Tuning a minibinder against an addiction module antidote protein

A phenylalanine sits in a loop near the start of the target, an addiction module antidote protein from Desulfovibrionaceae. Its ring borders a hydrophobic patch that includes two tyrosines and gives way to a run of acidic residues.

Target sequence: MDKELLEISRFDAADYLRSDEDINEYLNEVVSENDPKAFLQAVSTIARARGMSRLSQETGIPRESLYHSLSEKGNPAFSTLWKVADALGYTVTLKKKFSYEKRAGI

The binder has 88 residues and lays its first helix across this surface.

Starting sequence: SEKELDVDSEDFRSKILEFYLIVLLLFRKAKKAKGKSKEEIAKISAELKERSKEFVEEMKREAREEGKGVTMSEADEELMKIKNELVQ

All structures and effects on binding here are computed, judged from predicted interfaces and never measured. Each round makes substitutions in the template, the best design so far, and they carry forward only if the variant outperforms it.

Round 1 combines E18L and K29Y in helix 1. Binder E18 rests against target A13 and hydrogen-bonds to target T45, while binder K29 forms a salt bridge with target D22. The variant underperforms in silico. It has no reliable pose, and losing either polar contact could be responsible.

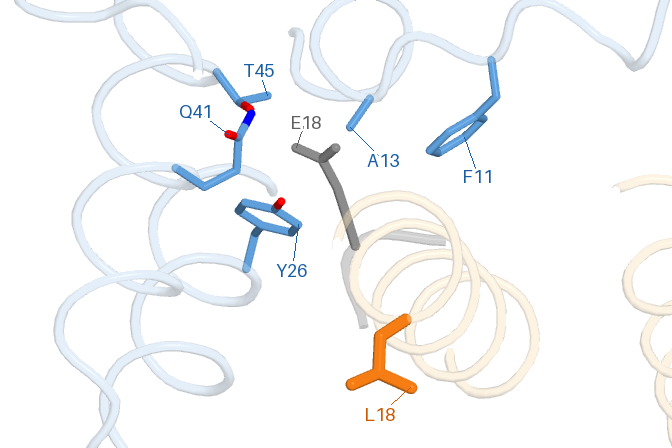
E18L laid onto the template's pose near target A13 and T45, with the old side chain gray, the new one orange and target residues blue. In every panel, a dashed line is a polar contact in that particular model; only those that persist from model to model count as bonds in the text.

Round 2 tries L25N, at a leucine lying against target D22 and E25. It underperforms in silico and cannot be placed with confidence. Even acidic residues offer carbon atoms to pack against, and leucine probably covers them better than a small, polar asparagine.

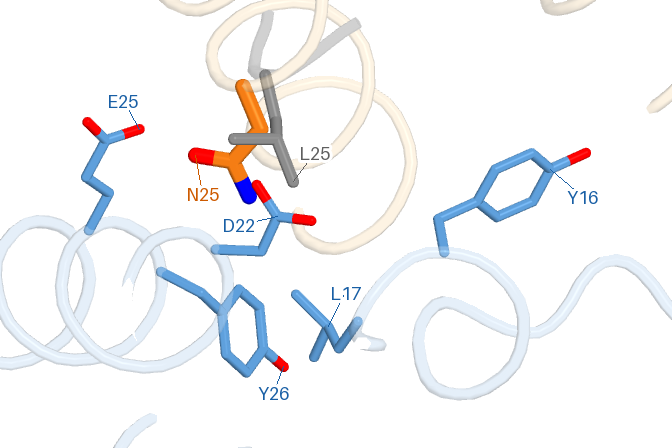
L25N beside target D22, E25 and Y26.

Round 3 changes the same leucine with L25E and adds K32M, at a lysine that grazes target E21. The template outperforms this pair in silico. No dependable pose emerges, but a glutamate beside target D22 and E25 would plausibly be repelled.

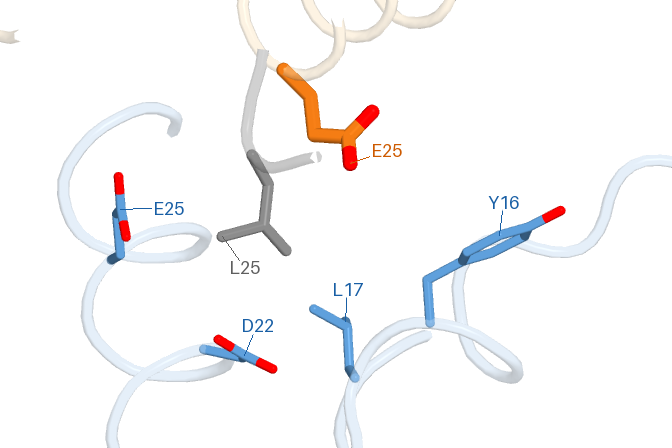
L25E laid onto the template's pose near target D22 and E25.

Round 4 brings D11E, L21Y and S73R. Binder D11 pairs with target K73, binder L21 nestles against target Y26, E29 and V30, and binder S73, in helix 3, skims target L5. In silico, the variant matches the template. Tyrosine keeps the leucine's partners, suggesting room for a ring. The bridge to target K73 disappears, perhaps offset by new hydrogen bonds from binder S14 to target Q41 and E72.

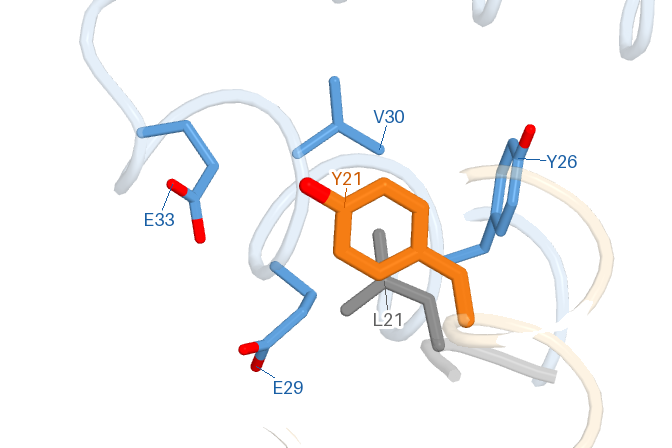
L21Y among target Y26, E29, V30 and E33.

Round 5 pairs E18L, at the glutamate bonded to target T45, with K53Q, at a helix 2 lysine just reaching target E33. The result underperforms in silico, with its pose unresolved. Suspicion falls on E18L, shared with round 1, although neither round isolates it.

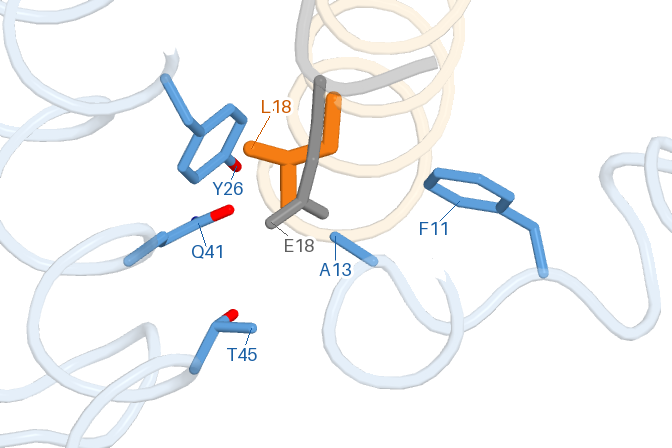
E18L near target A13, Q41 and T45.

Round 6 makes K32R, at the lysine grazing target E21. This variant outperforms the template in silico and takes its place. The arginine forms a salt bridge with target E25, probably helped by its longer reach and broad charged tip. Binder K29 also settles against target D22, while binder K49 loses its bridge to target E33.

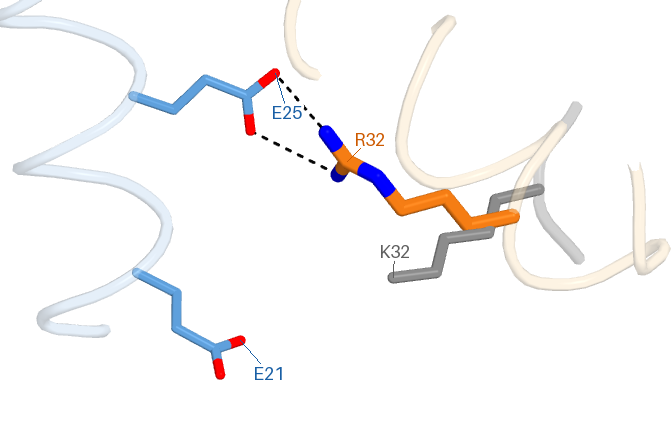
K32R with target E21 and E25.

Round 7 tests M72F in helix 3, where methionine contacts target I8 and S9. Performance in silico is essentially unchanged. The ring also reaches target L5, and the pose shifts, gaining salt bridges to target K37 and E33 but losing that to target D35. These changes may cancel.

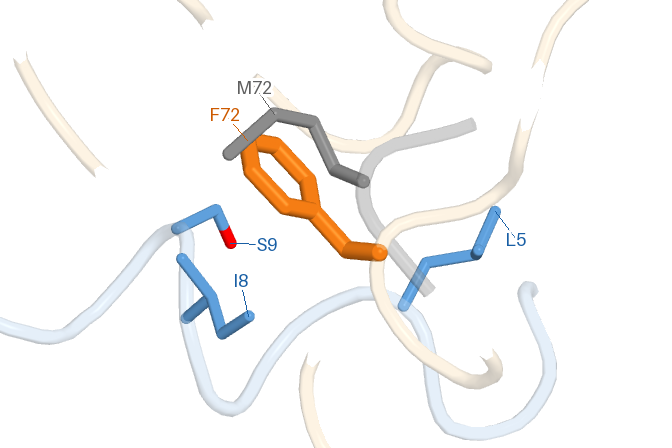
M72F beside target L5, I8 and S9.

Round 8 joins L21I, facing target Y26, E29 and V30, with L26F, at a leucine touching target Y16. The pair ties with the template in silico. Isoleucine keeps the same neighbors, while phenylalanine finds no lasting contact, so both positions appear somewhat forgiving.

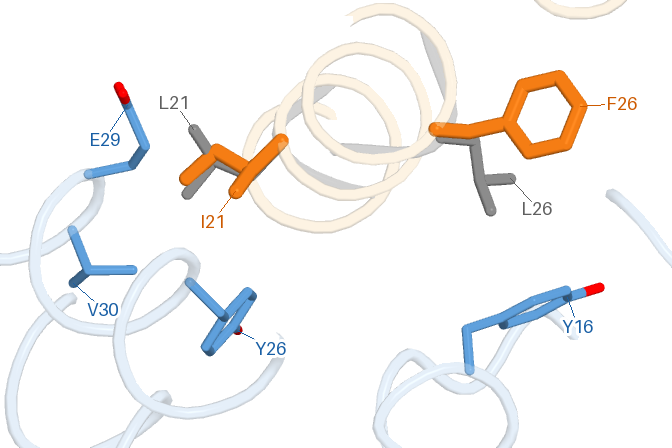
L21I and L26F with target Y16, Y26, E29 and V30.

Round 9 introduces K15V and L25M. Binder K15 leans on target I8 and hydrogen-bonds to the backbone of target F11, and binder L25 touches target D22. The variant underperforms in silico. Valine loses the lysine's contacts, yet methionine spreads over target D22, E25 and Y26 and salt bridges appear elsewhere, so the contacts offer no clear explanation.

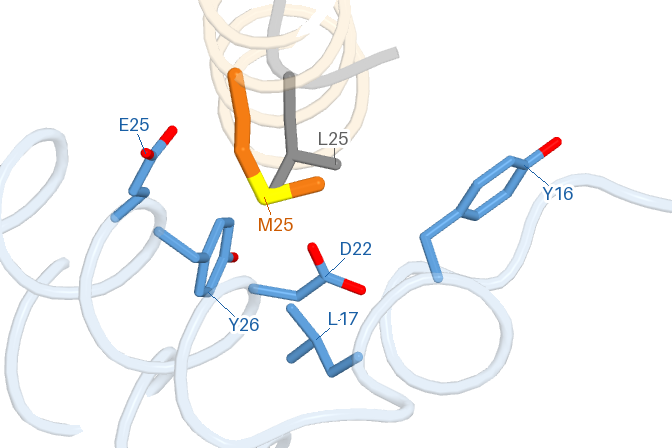
L25M near target D22, E25 and Y26.

Round 10 applies K29Y alone, replacing the lysine that lies against target D22 and pairs with its charge. It underperforms in silico by a wide margin. No trustworthy pose remains, which suggests that a bulky neutral ring cannot stand in for this salt bridge.

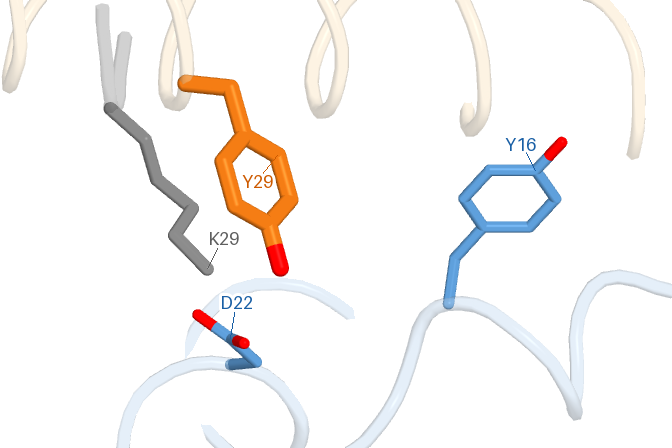
K29Y laid onto the template's pose near target Y16 and D22.

Round 11 combines S14L, E18K and E54D. Binder S14 brushes target Q41, binder E18 hydrogen-bonds to target Q41 and T45, and binder E54 has no regular partner on the target. In silico, the trio underperforms badly, and its placement is uncertain. Reversing the charge at position 18 is a likely cause, since lysine cannot accept hydrogen bonds as glutamate does.

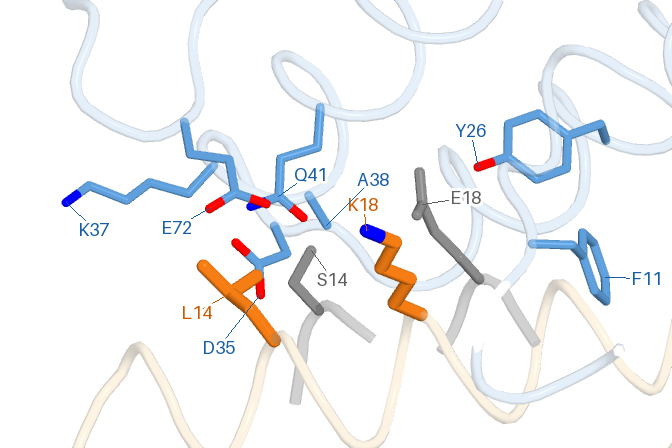
E18K and S14L near target F11, K37, A38 and Q41.

Round 12 makes L17N and R28H. The leucine rests on target E33, and the arginine bridges target E25 and E29. The template far outperforms this variant in silico. Without a reliable pose the blame cannot be divided: asparagine offers less nonpolar surface, and histidine is shorter than arginine and mostly uncharged.

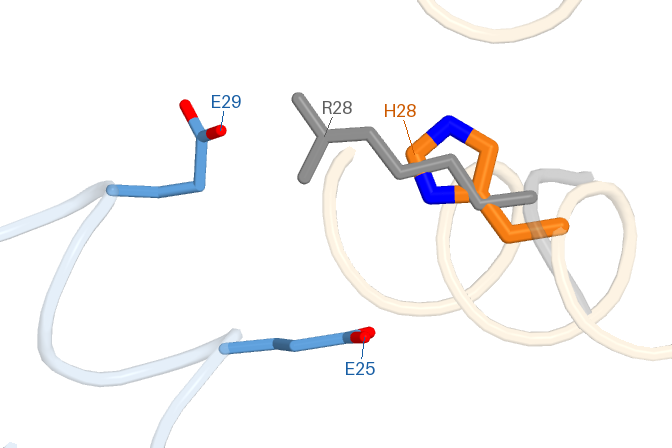
R28H with target E25 and E29.

Round 13 tries K15I, at the lysine contacting target I8 and F11. It comes out level in silico. Isoleucine only skims target I8, while binder D11 gains a backbone hydrogen bond to target E72. The lysine's contacts seem dispensable, which points tentatively to L25M as the cost in round 9.

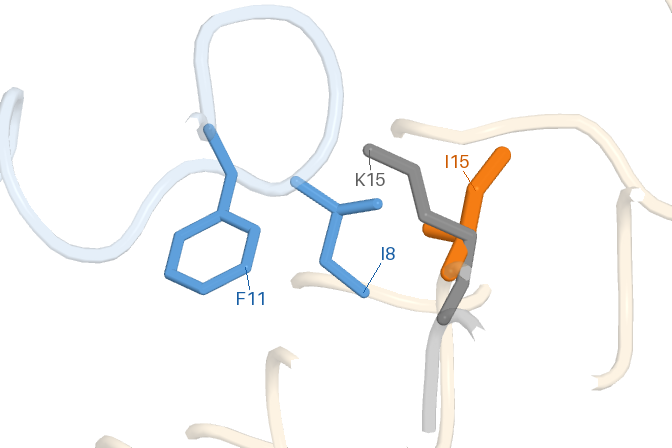
K15I beside target I8 and F11.

Round 14 brings L25R, R32Y and L79Y. Binder L25 touches target D22, binder R32 pairs with target E25, and binder L79, in helix 3, meets target I8. The combination heavily underperforms in silico and yields no convincing pose. Losing the salt bridge may contribute, and every variant lacking leucine at position 25 has fallen behind, hinting that shape matters there.

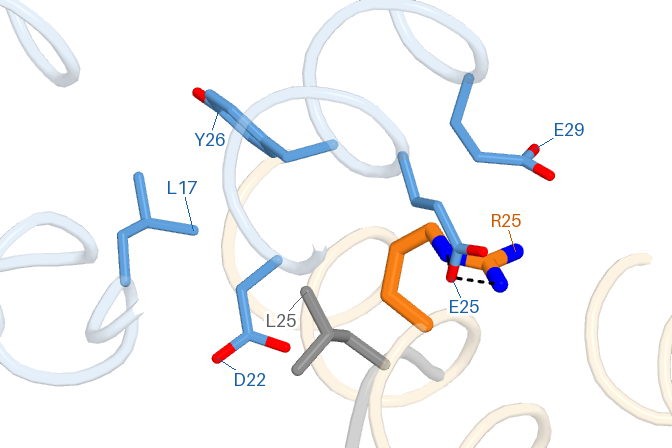
L25R near target D22, E25 and E29.

Round 15 couples D11E with D76F. Binder D11 lies near the like charge of target E72. Binder D76, in helix 3, sits against the acidic target E7 and against target I8, whose backbone it hydrogen-bonds. The variant greatly outperforms the template in silico, and both substitutions carry forward. In a shifted pose, the phenylalanine packs against target I8 and F11, while binder E11 hardly reaches target E72. Trading charge repulsion for hydrophobic packing is the likely benefit, though D76F is not tested alone.

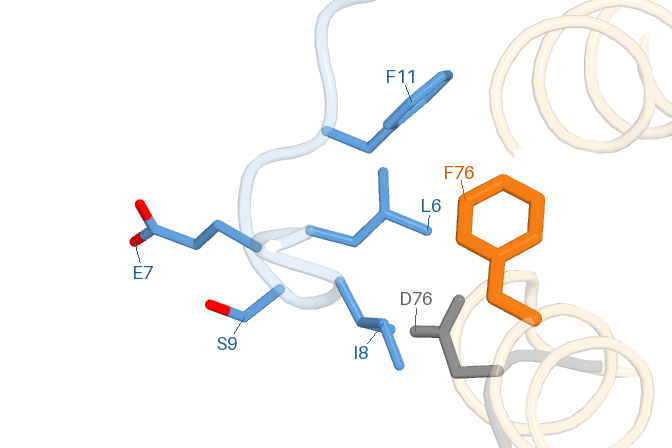
D76F among target E7, I8 and F11.

Round 16 makes E18Q, S73N and E78I. Binder E18 contacts target A13 and T45, binder S73 lightly touches target I8 and S9, and binder E78 makes no consistent target contact. This set underperforms in silico. Glutamine loses the hydrogen bond to target T45 and sits loosely, whereas contacts at the other two positions hardly change. The carboxylate itself therefore seems to matter.

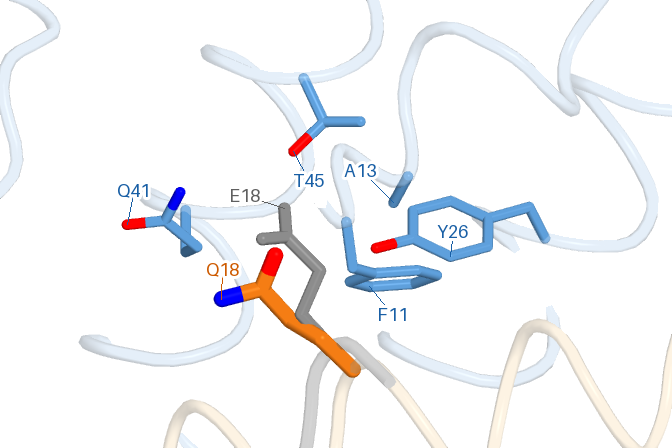
E18Q near target A13, Q41 and T45.

Round 17 combines S14L, F19V and F55A. Binder S14 brushes target Q41, binder F19 lies against target L6, I8 and F11, and binder F55, in helix 2, has no stable target contact. The variant outperforms the template in silico and replaces it. Leucine packs against target K37 and A38, with a backbone hydrogen bond to target Q41, and valine retains target F11. Binder E10 now pairs with target K37, and binder S73 bonds to the backbone of target F11. The added packing may explain the gain, and S14L's presence here strengthens the case against E18K in round 11.

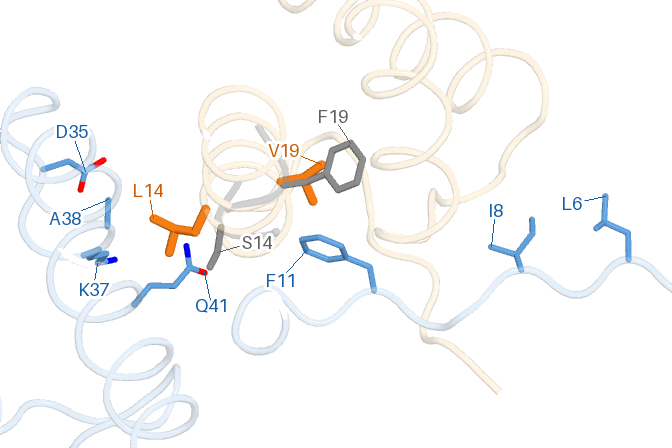
S14L and F19V with target F11, K37, A38 and Q41.

Round 18 tests L24R and S73I. The leucine touches target E29, and the serine hydrogen-bonds to the backbone of target F11. In silico, the variant is on a par with the template. Arginine forms a salt bridge with target E29, and isoleucine lies along target S9, R10 and F11, apparently an even exchange.

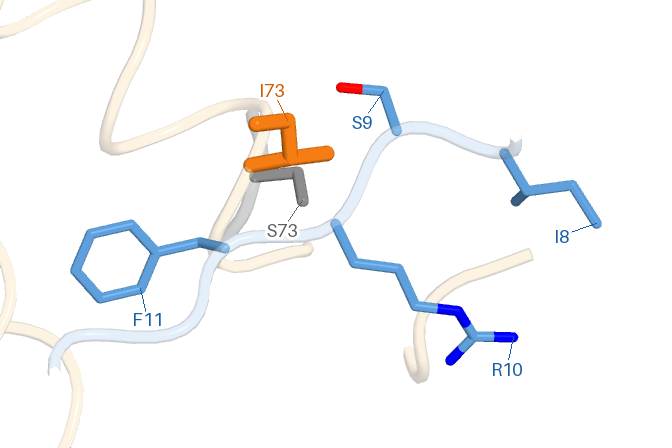
S73I beside target S9, R10 and F11.

The best design overall is the round 17 template, which carries D11E, S14L, F19V, K32R, F55A and D76F and far outperforms the start in silico.

Final sequence: SEKELDVDSEEFRLKILEVYLIVLLLFRKAKRAKGKSKEEIAKISAELKERSKEAVEEMKREAREEGKGVTMSEAFEELMKIKNELVQ

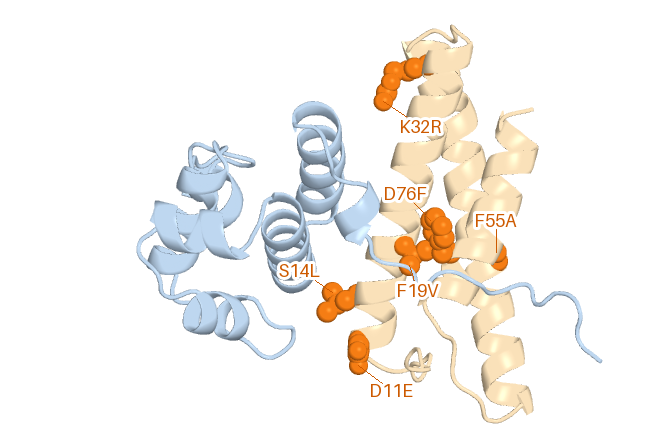
The final complex, with the target pale blue, the binder pale orange and side chains that differ from the start as orange spheres.

The predictions favor a binder whose first helix has a hydrophobic center. Binder I22, never varied, covers target F11, A13, Y16, L17 and Y26. Beside it, binder position 25 does best as leucine, while position 21 also accepts isoleucine or tyrosine. Within this nonpolar face, binder position 18 favors a glutamate that bonds to target T45. Farther along, positive side chains at binder positions 28, 29 and 32 meet target D22, E25 and E29, with arginine preferred over lysine at 32.

At the edges, the predictions favor designs with leucine at binder position 14, against target K37 and A38, and phenylalanine at 76, against target F11 and Y16, though each arrives with other substitutions. They disfavor replacing binder E18 or L25, even with similar residues, and removing the positive charges that face the target's acidic helix.